Designing a minibinder for a Chloroflexota cyclic nucleotide-binding domain-containing protein

Target: MINIEKTIGFLQKVPLFQGLKKRQLELLAKRFVEREYASGQEIVTQGQGGEGFFIIISGKAEALRQRSDGTHVVVNTFGPTDFFGELALLDDGLRTATVAAAEQTRCLVLTRWDFLGELQQDVDMSIAILQELAKRFRFALDTL

Starting binder: DSWEKLKEIYEEFAEDFEKFLKKRDDEEKRDEAYRMYDKMKKEYKKILKKYDENGGPDEEELQEFAIEWIKLMIRLMRALMD

A model of the two together, with the target as the first chain:
């Protein structure tokens, strides 16, 4: 079982949360729940709505994109301390890839609903998220 | 103050984004992105006009605007990057 301080440590490494204060990270950390996935189990499914943001505690997951002939291509791999789905916290669009456990995998999960609930109670958290998104946008524009 | 900080972030974002749109060659993506941005720009101008002389929007209005802007930025990034 993972404690709040370790969860905060993971969150400090997430780019989206870089502007958050420790108290705000603590509030978010309390919303994470632990889930476990068996080898081969889909954690998120391409074409389905996003449920949230995932941090790998242990195990291994693979991002898969289905090709037109029904086969899958691994497009990314996630191990301990890696995360995926951070933008699903804010976007209600469909997942563009399936993420499946490649072995028994444990995750910390934050739902979009819980995250938006925290933003609605803390305008300074919302502004810090905006500041980080603006930085990313500026960086992306410079590379285009 | 939260309103002043949000206003600063928005105006820097708007300047960068409008410069980018002038340079964008993909007309379809540019027009889609501009339509999404234009809606938010109009909302920002309403809030700015309403509260400029009274110290900004109340906290609830500021939170609603900030959250909607966050959602817009994500959609803009996705539309422009892919």

Every structure and every effect on binding here is a computer prediction, not a measurement.

Q: Step 1 applies I9Y/L76V/M81F to the starting binder, our first template (the best design so far). I9, in helix 1, touches target L130 and Q131; residues numbered above 82 are always the target's. In helix 3, L76 grazes F137 and M81 has no stable partner. What happens?

A: Predicted affinity is much lower, so the template stays. Y9 hydrogen-bonds to Q131 but trades L130 for I127, V76 loses contact, and F81 reaches F137, A140, L141 and L144. Binder L80 loses F137, perhaps displaced by F81.

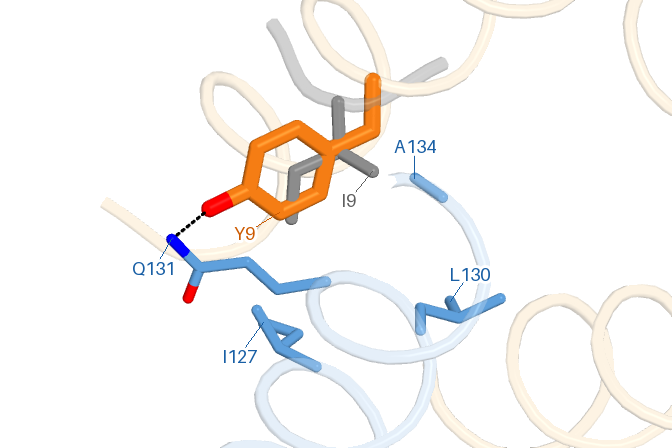
I9Y near target I127, L130 and Q131, with the old side chain gray, the new orange and target residues blue. The close-ups each come from a single predicted structure, whose polar contacts are dashed; only those that persist from model to model count as bonds in the text.

Q: Step 2 is L6W/I9H/Q63W. L6 rests on I127, I9 on L130 and Q131, and helix 3's Q63 touches V123 and hydrogen-bonds to Q120's backbone. How do three rings fare?

A: The modelled interface deteriorates sharply, and the mutations are dropped. No reliable pose emerges, so crowding by the tryptophans is only a guess.

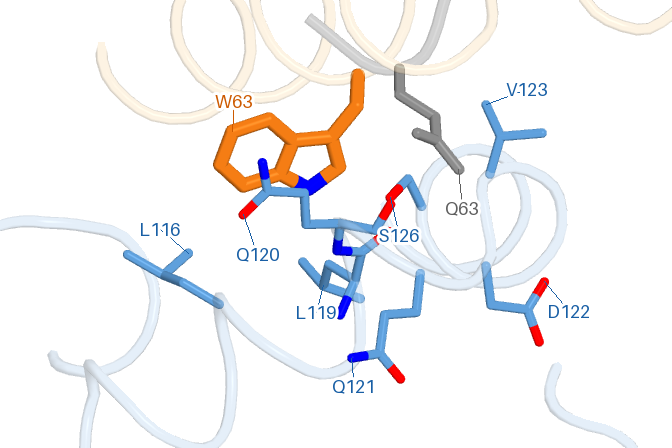
Q63W near target Q120 and V123.

Q: Step 3 makes F17Y/W69V, where F17 lies against F137 and W69 against L130. What follows?

A: Predicted binding is essentially unchanged, and the template stands. Both replacements keep those partners, suggesting that tryptophan's bulk is dispensable at 69.

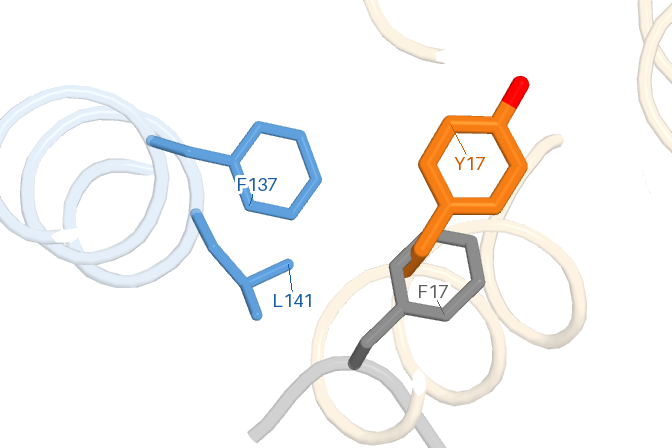
F17Y beside target F137 and L141.

Q: Step 4 is D16N/F20L/I70V. D16 forms a salt bridge with R138, F20 covers L141 and L144, and I70 nestles among L90, S126, I129, L130 and L133. What is the effect?

A: The variant is predicted to bind far more weakly and is discarded. It has no dependable pose. Losing a charge pair while trimming two hydrophobic side chains may remove too much.

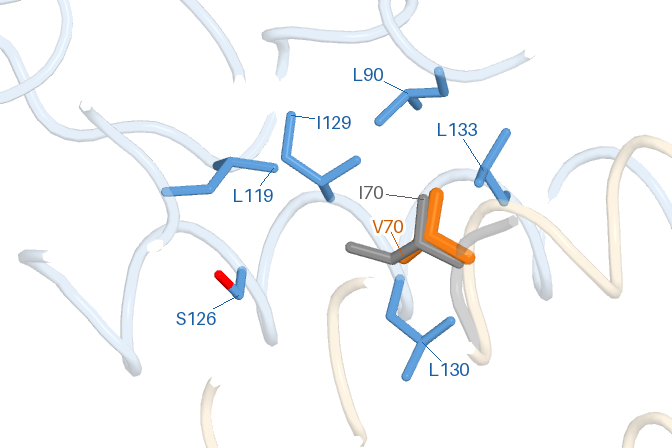
I70V among target L90, I129, L130 and L133.

Q: Step 5, K5Q/F20R, replaces a lysine touching I127 and the ring on L141 and L144. What results?

A: The modelled interaction gets much weaker, so neither is kept. Q5 still touches I127, while R20 pairs with D142 but leaves L144. A charged group probably suits this leucine patch poorly.

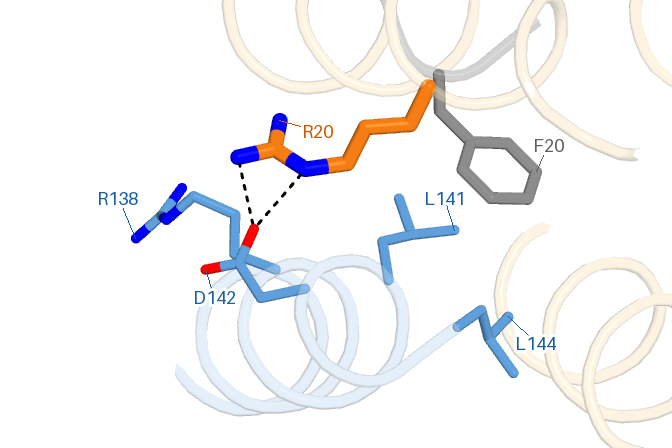
F20R near target L141, D142 and L144.

Q: Step 6 combines E12A, at a salt bridge to R138, with F20L, over L141 and L144. How does it compare?

A: Predicted affinity holds about level, and the template remains. A12 hardly reaches R138, and L20 touches F137 and L141. The bridge seems expendable, and F20L alone is unlikely to explain step 4.

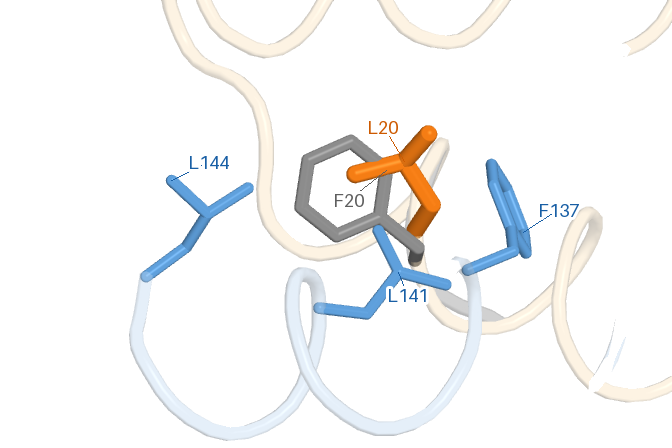
F20L near target F137, L141 and L144.

Q: Step 7 is F17M/M81V. F17 contacts F137, while M81 has no lasting contact. Does it matter?

A: Predicted binding barely moves, leaving the template in place. M17 keeps F137 and V81 stays unengaged, so 17 apparently needs no aromatic ring.

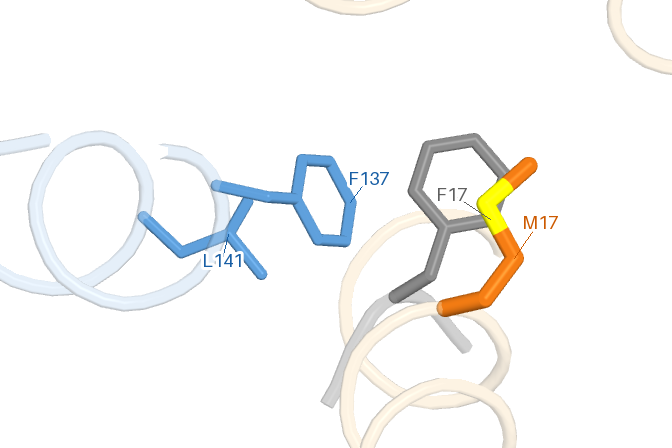
F17M beside target F137 and L141.

Q: Step 8 makes I70Y/L76K/L80Y in helix 3. I70 sits among L90, I129, L130 and L133, L76 brushes F137, and L80 leans on it. What happens?

A: Predicted binding is greatly reduced, and the set is dropped. No trustworthy pose appears. Position 70 may need a close fit, though neither of its mutations comes alone.

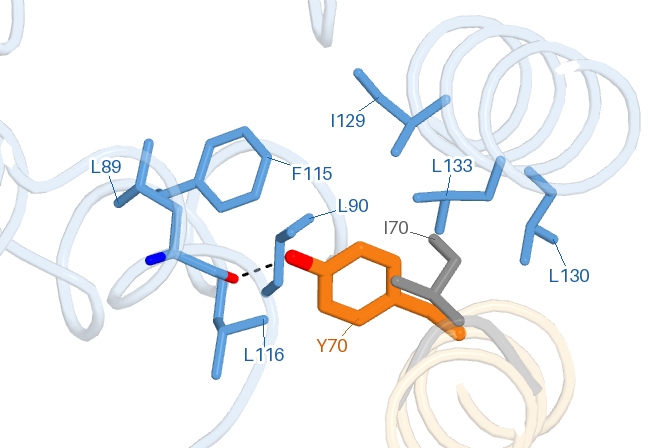
I70Y among target L90, I129, L130 and L133.

Q: Step 9 is I9F/F20Y/Q63L. I9 touches L130 and Q131, F20 touches L141 and L144, and Q63 hydrogen-bonds to Q120's backbone. What changes?

A: The modelled interaction is about as strong, and the template stays. F9 keeps both partners and adds A134, Y20 keeps both leucines, and L63 touches Q120 and V123 without the hydrogen bond. Preserved packing may be enough.

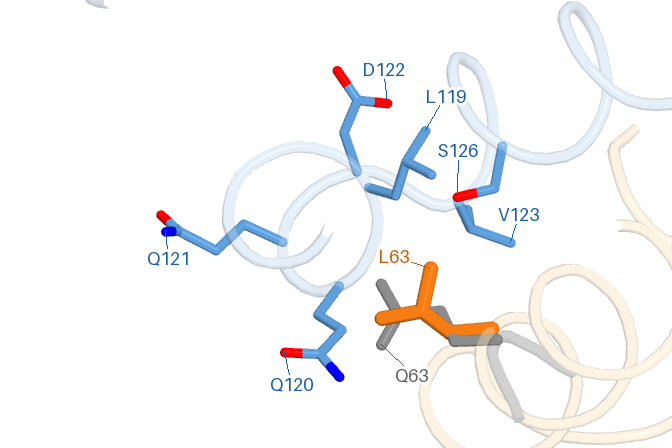
Q63L near target Q120 and V123.

Q: Step 10, L6R/A66L, alters a leucine on I127 and a helix 3 alanine that skims S126 and L130. What follows?

A: Predicted affinity is far lower, so both are abandoned. R6 still meets I127 and L66 meets L130. The contacts do not explain the loss, though a buried charge or crowding could.

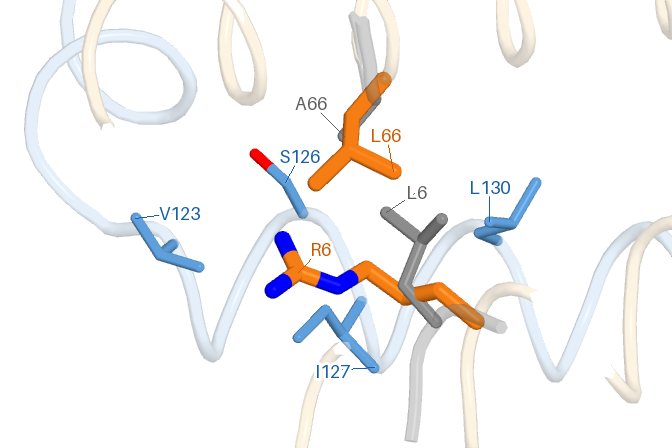
A66L and L6R near target S126, I127 and L130.

Q: Step 11 is F20V/Q63H, replacing the ring on L141 and L144 and the glutamine bonded to Q120's backbone. How does it fare?

A: Predicted binding is much the same, as is the template. V20 retains both leucines and adds F137, while H63 preserves the hydrogen bond and adds Q121. Each seems an adequate substitute.

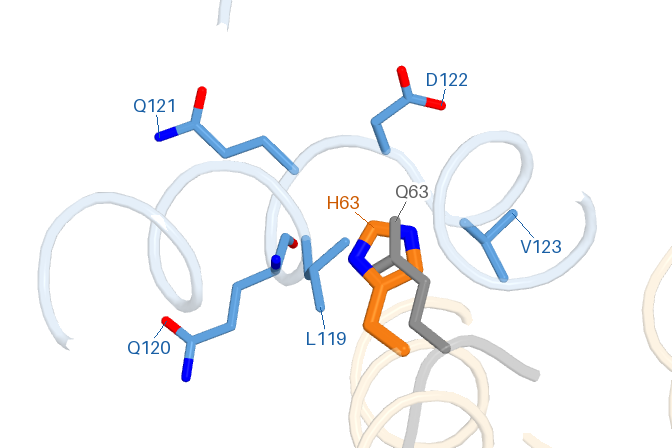
Q63H near target Q120, Q121 and V123.

Q: Step 12 makes S2D/D16K in helix 1. S2 hydrogen-bonds to D124, and D16 pairs with R138. What do the charges do?

A: The modelled interface deteriorates, and the pair is set aside. K16 finds a salt bridge with D142, but D2 lies near D124, where repulsion is a plausible cost.

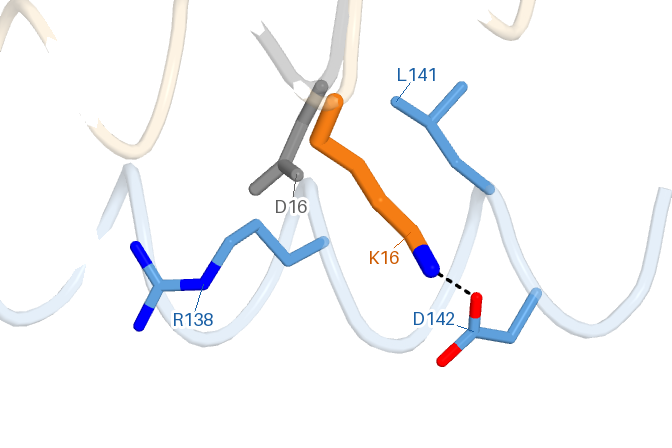
D16K near target R138, L141 and D142.

Q: Step 13 is L6M/M77F/L80W. L6 touches I127, M77 touches R136 and F137, and L80 touches F137. What results?

A: The variant is predicted to bind more weakly and is not kept. M6 and F77 retain their partners, but W80 leaves F137 for A140 and L144. The larger rings may fit poorly around F137.

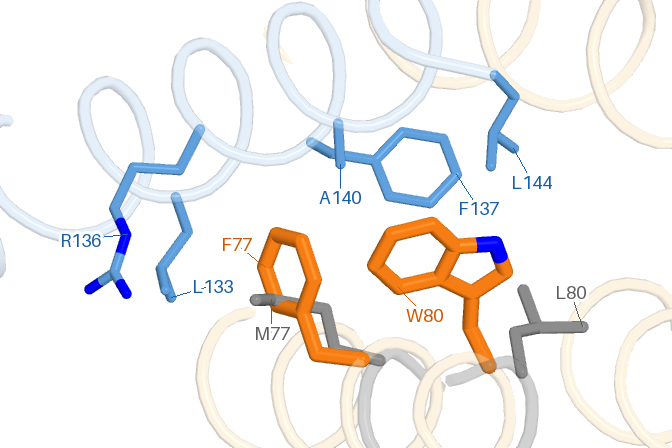
M77F and L80W near target R136, F137, A140 and L144.

Q: Step 14, S2R/M73L, changes the serine bonded to D124 and a helix 3 methionine on L133 and A134. What happens?

A: Predicted affinity is higher, and this becomes the template. R2 forms a salt bridge with D124 and lies along V123 and I127, while L73 adds F137. Complementary charge and fuller hydrophobic packing could both contribute.

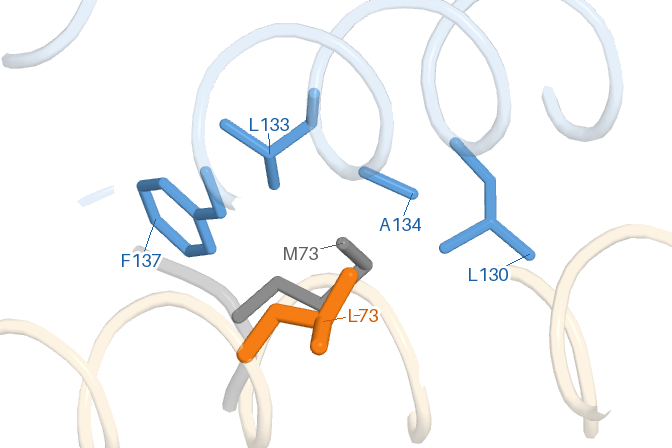
M73L near target L133, A134 and F137.

Q: Step 15 is R2K/I9E. R2 contacts V123, D124 and I127, and I9 contacts L130 and Q131. How does it compare?

A: Predicted binding is reduced, so the step 14 template stays. K2 keeps the salt bridge but loses V123, and E9 hydrogen-bonds to Q131 but loses L130. Polar bonds probably cannot replace that packing.

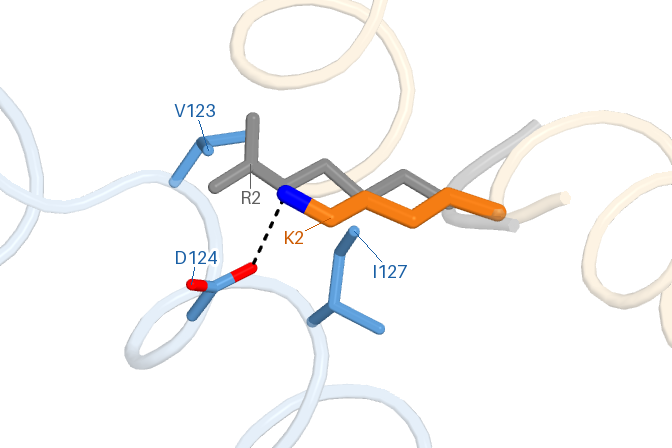
R2K near target V123, D124 and I127.

Q: Step 16 makes F20I/M77W. F20 covers L141 and L144, and M77 now touches F137 and L141. What follows?

A: The modelled interaction gets weaker, and neither is adopted. I20 holds only L141, W77 meets R136, F137 and A140, and the E12 bridge to R138 disappears. As in step 13, a ring at 77 may be awkward.

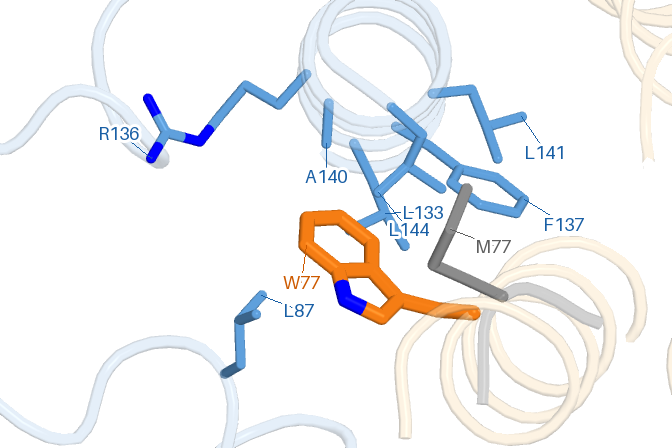
M77W near target R136, F137 and A140.

Q: Step 17 is E12Y/R78L, at two salt bridges: E12 to R138, and helix 3's R78 to the loop residue D91. What is the effect?

A: Predicted affinity is lower, and the template stands. Y12 touches A134 and hydrogen-bonds to R138, while L78 touches D91 without balancing its charge. Since step 6 tolerates losing the E12 bridge, R78L is the likelier cause.

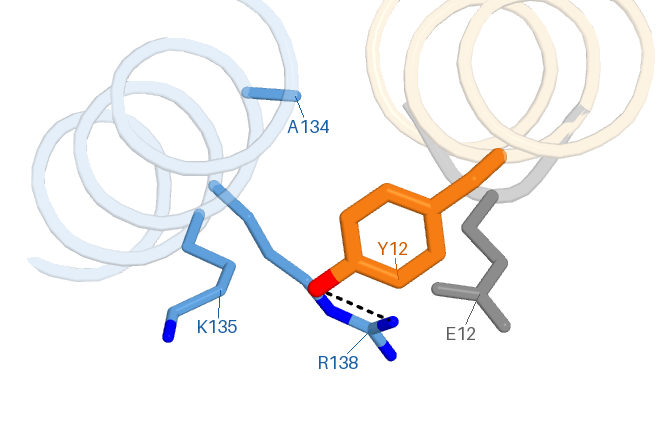
E12Y near target A134 and R138.

Q: Step 18 is D16K/Q63N/I74A. D16 pairs with R138, Q63 now hydrogen-bonds to S126 and the L119 and V123 backbones, and I74 touches L90, D91 and L133. What happens?

A: The modelled interface improves, giving a new template. K16 pairs with D142, N63 hydrogen-bonds to S126 and the L119 and Q120 backbones, and A74 keeps L90 and D91. Shorter side chains may seat helix 3 better, but no mutation is isolated. D16K also features in step 12, which casts suspicion on S2D there.

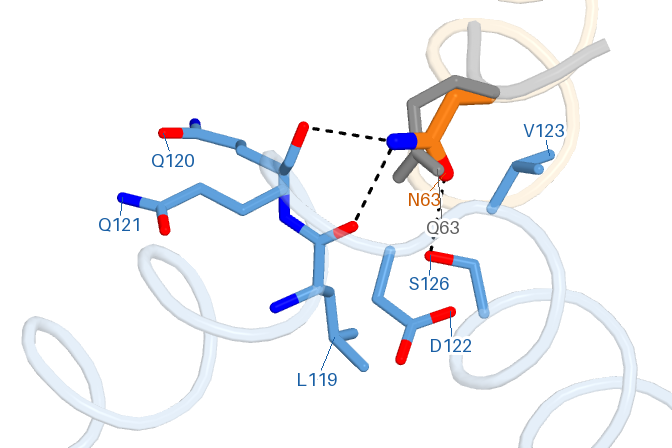
Q63N near target L119, Q120, V123 and S126.

Q: Step 19, E12K/M77R, replaces a glutamate paired with R138 and a methionine now on L133 and F137. What results?

A: Predicted binding is roughly unchanged, so the template remains. K12 touches R138 despite their like charges, and R77 keeps F137. Flexible side chains may let both charges escape toward water.

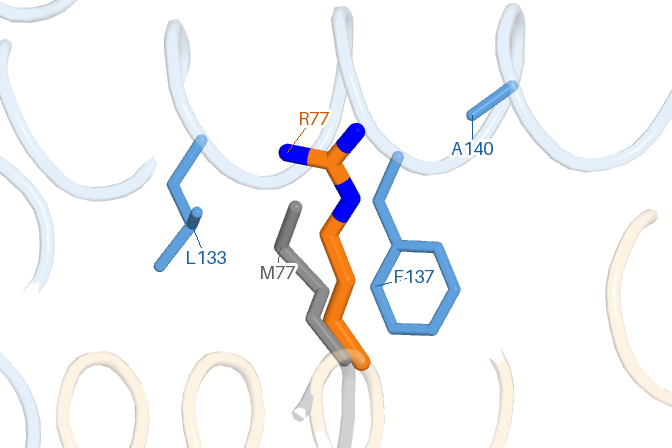
M77R near target L133 and F137.

The best design comes from step 18. It carries S2R/D16K/Q63N/M73L/I74A and is predicted to bind far more tightly than the start, with a confidently modelled interface.

Final binder: DRWEKLKEIYEEFAEKFEKFLKKRDDEEKRDEAYRMYDKMKKEYKKILKKYDENGGPDEEELNEFAIEWIKLLARLMRALMD

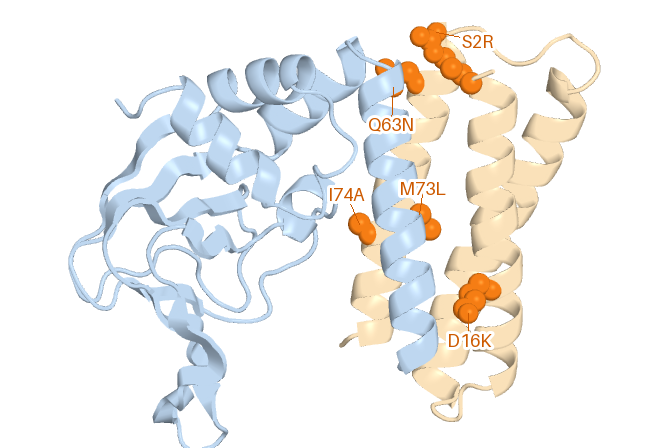
The final complex, with the target pale blue, the binder pale orange and side chains that differ from the start as orange spheres.

The predictions favor hydrophobic packing along the target helix bearing L130, L133, F137 and L141, though the mutations always come in groups, making single-position rules tentative. They favor isoleucine at binder position 70, leucine at 73 and 80, and nonpolar residues at 6 and 9. Positions 17, 20 and 69 accept various largely hydrophobic side chains, while 66 and 74 are small in the best design.

Around this core, the predictions favor positive charges at binder positions 2, 16 and 78, facing target D124, D142 and D91. Asparagine at 63 suits the backbone near target L119 and Q120, and position 12 is permissive. They argue against acids at 2 or 9, arginine at 6 or 20, resizing 70, enlarging 66, and aromatic rings at 77 or 80.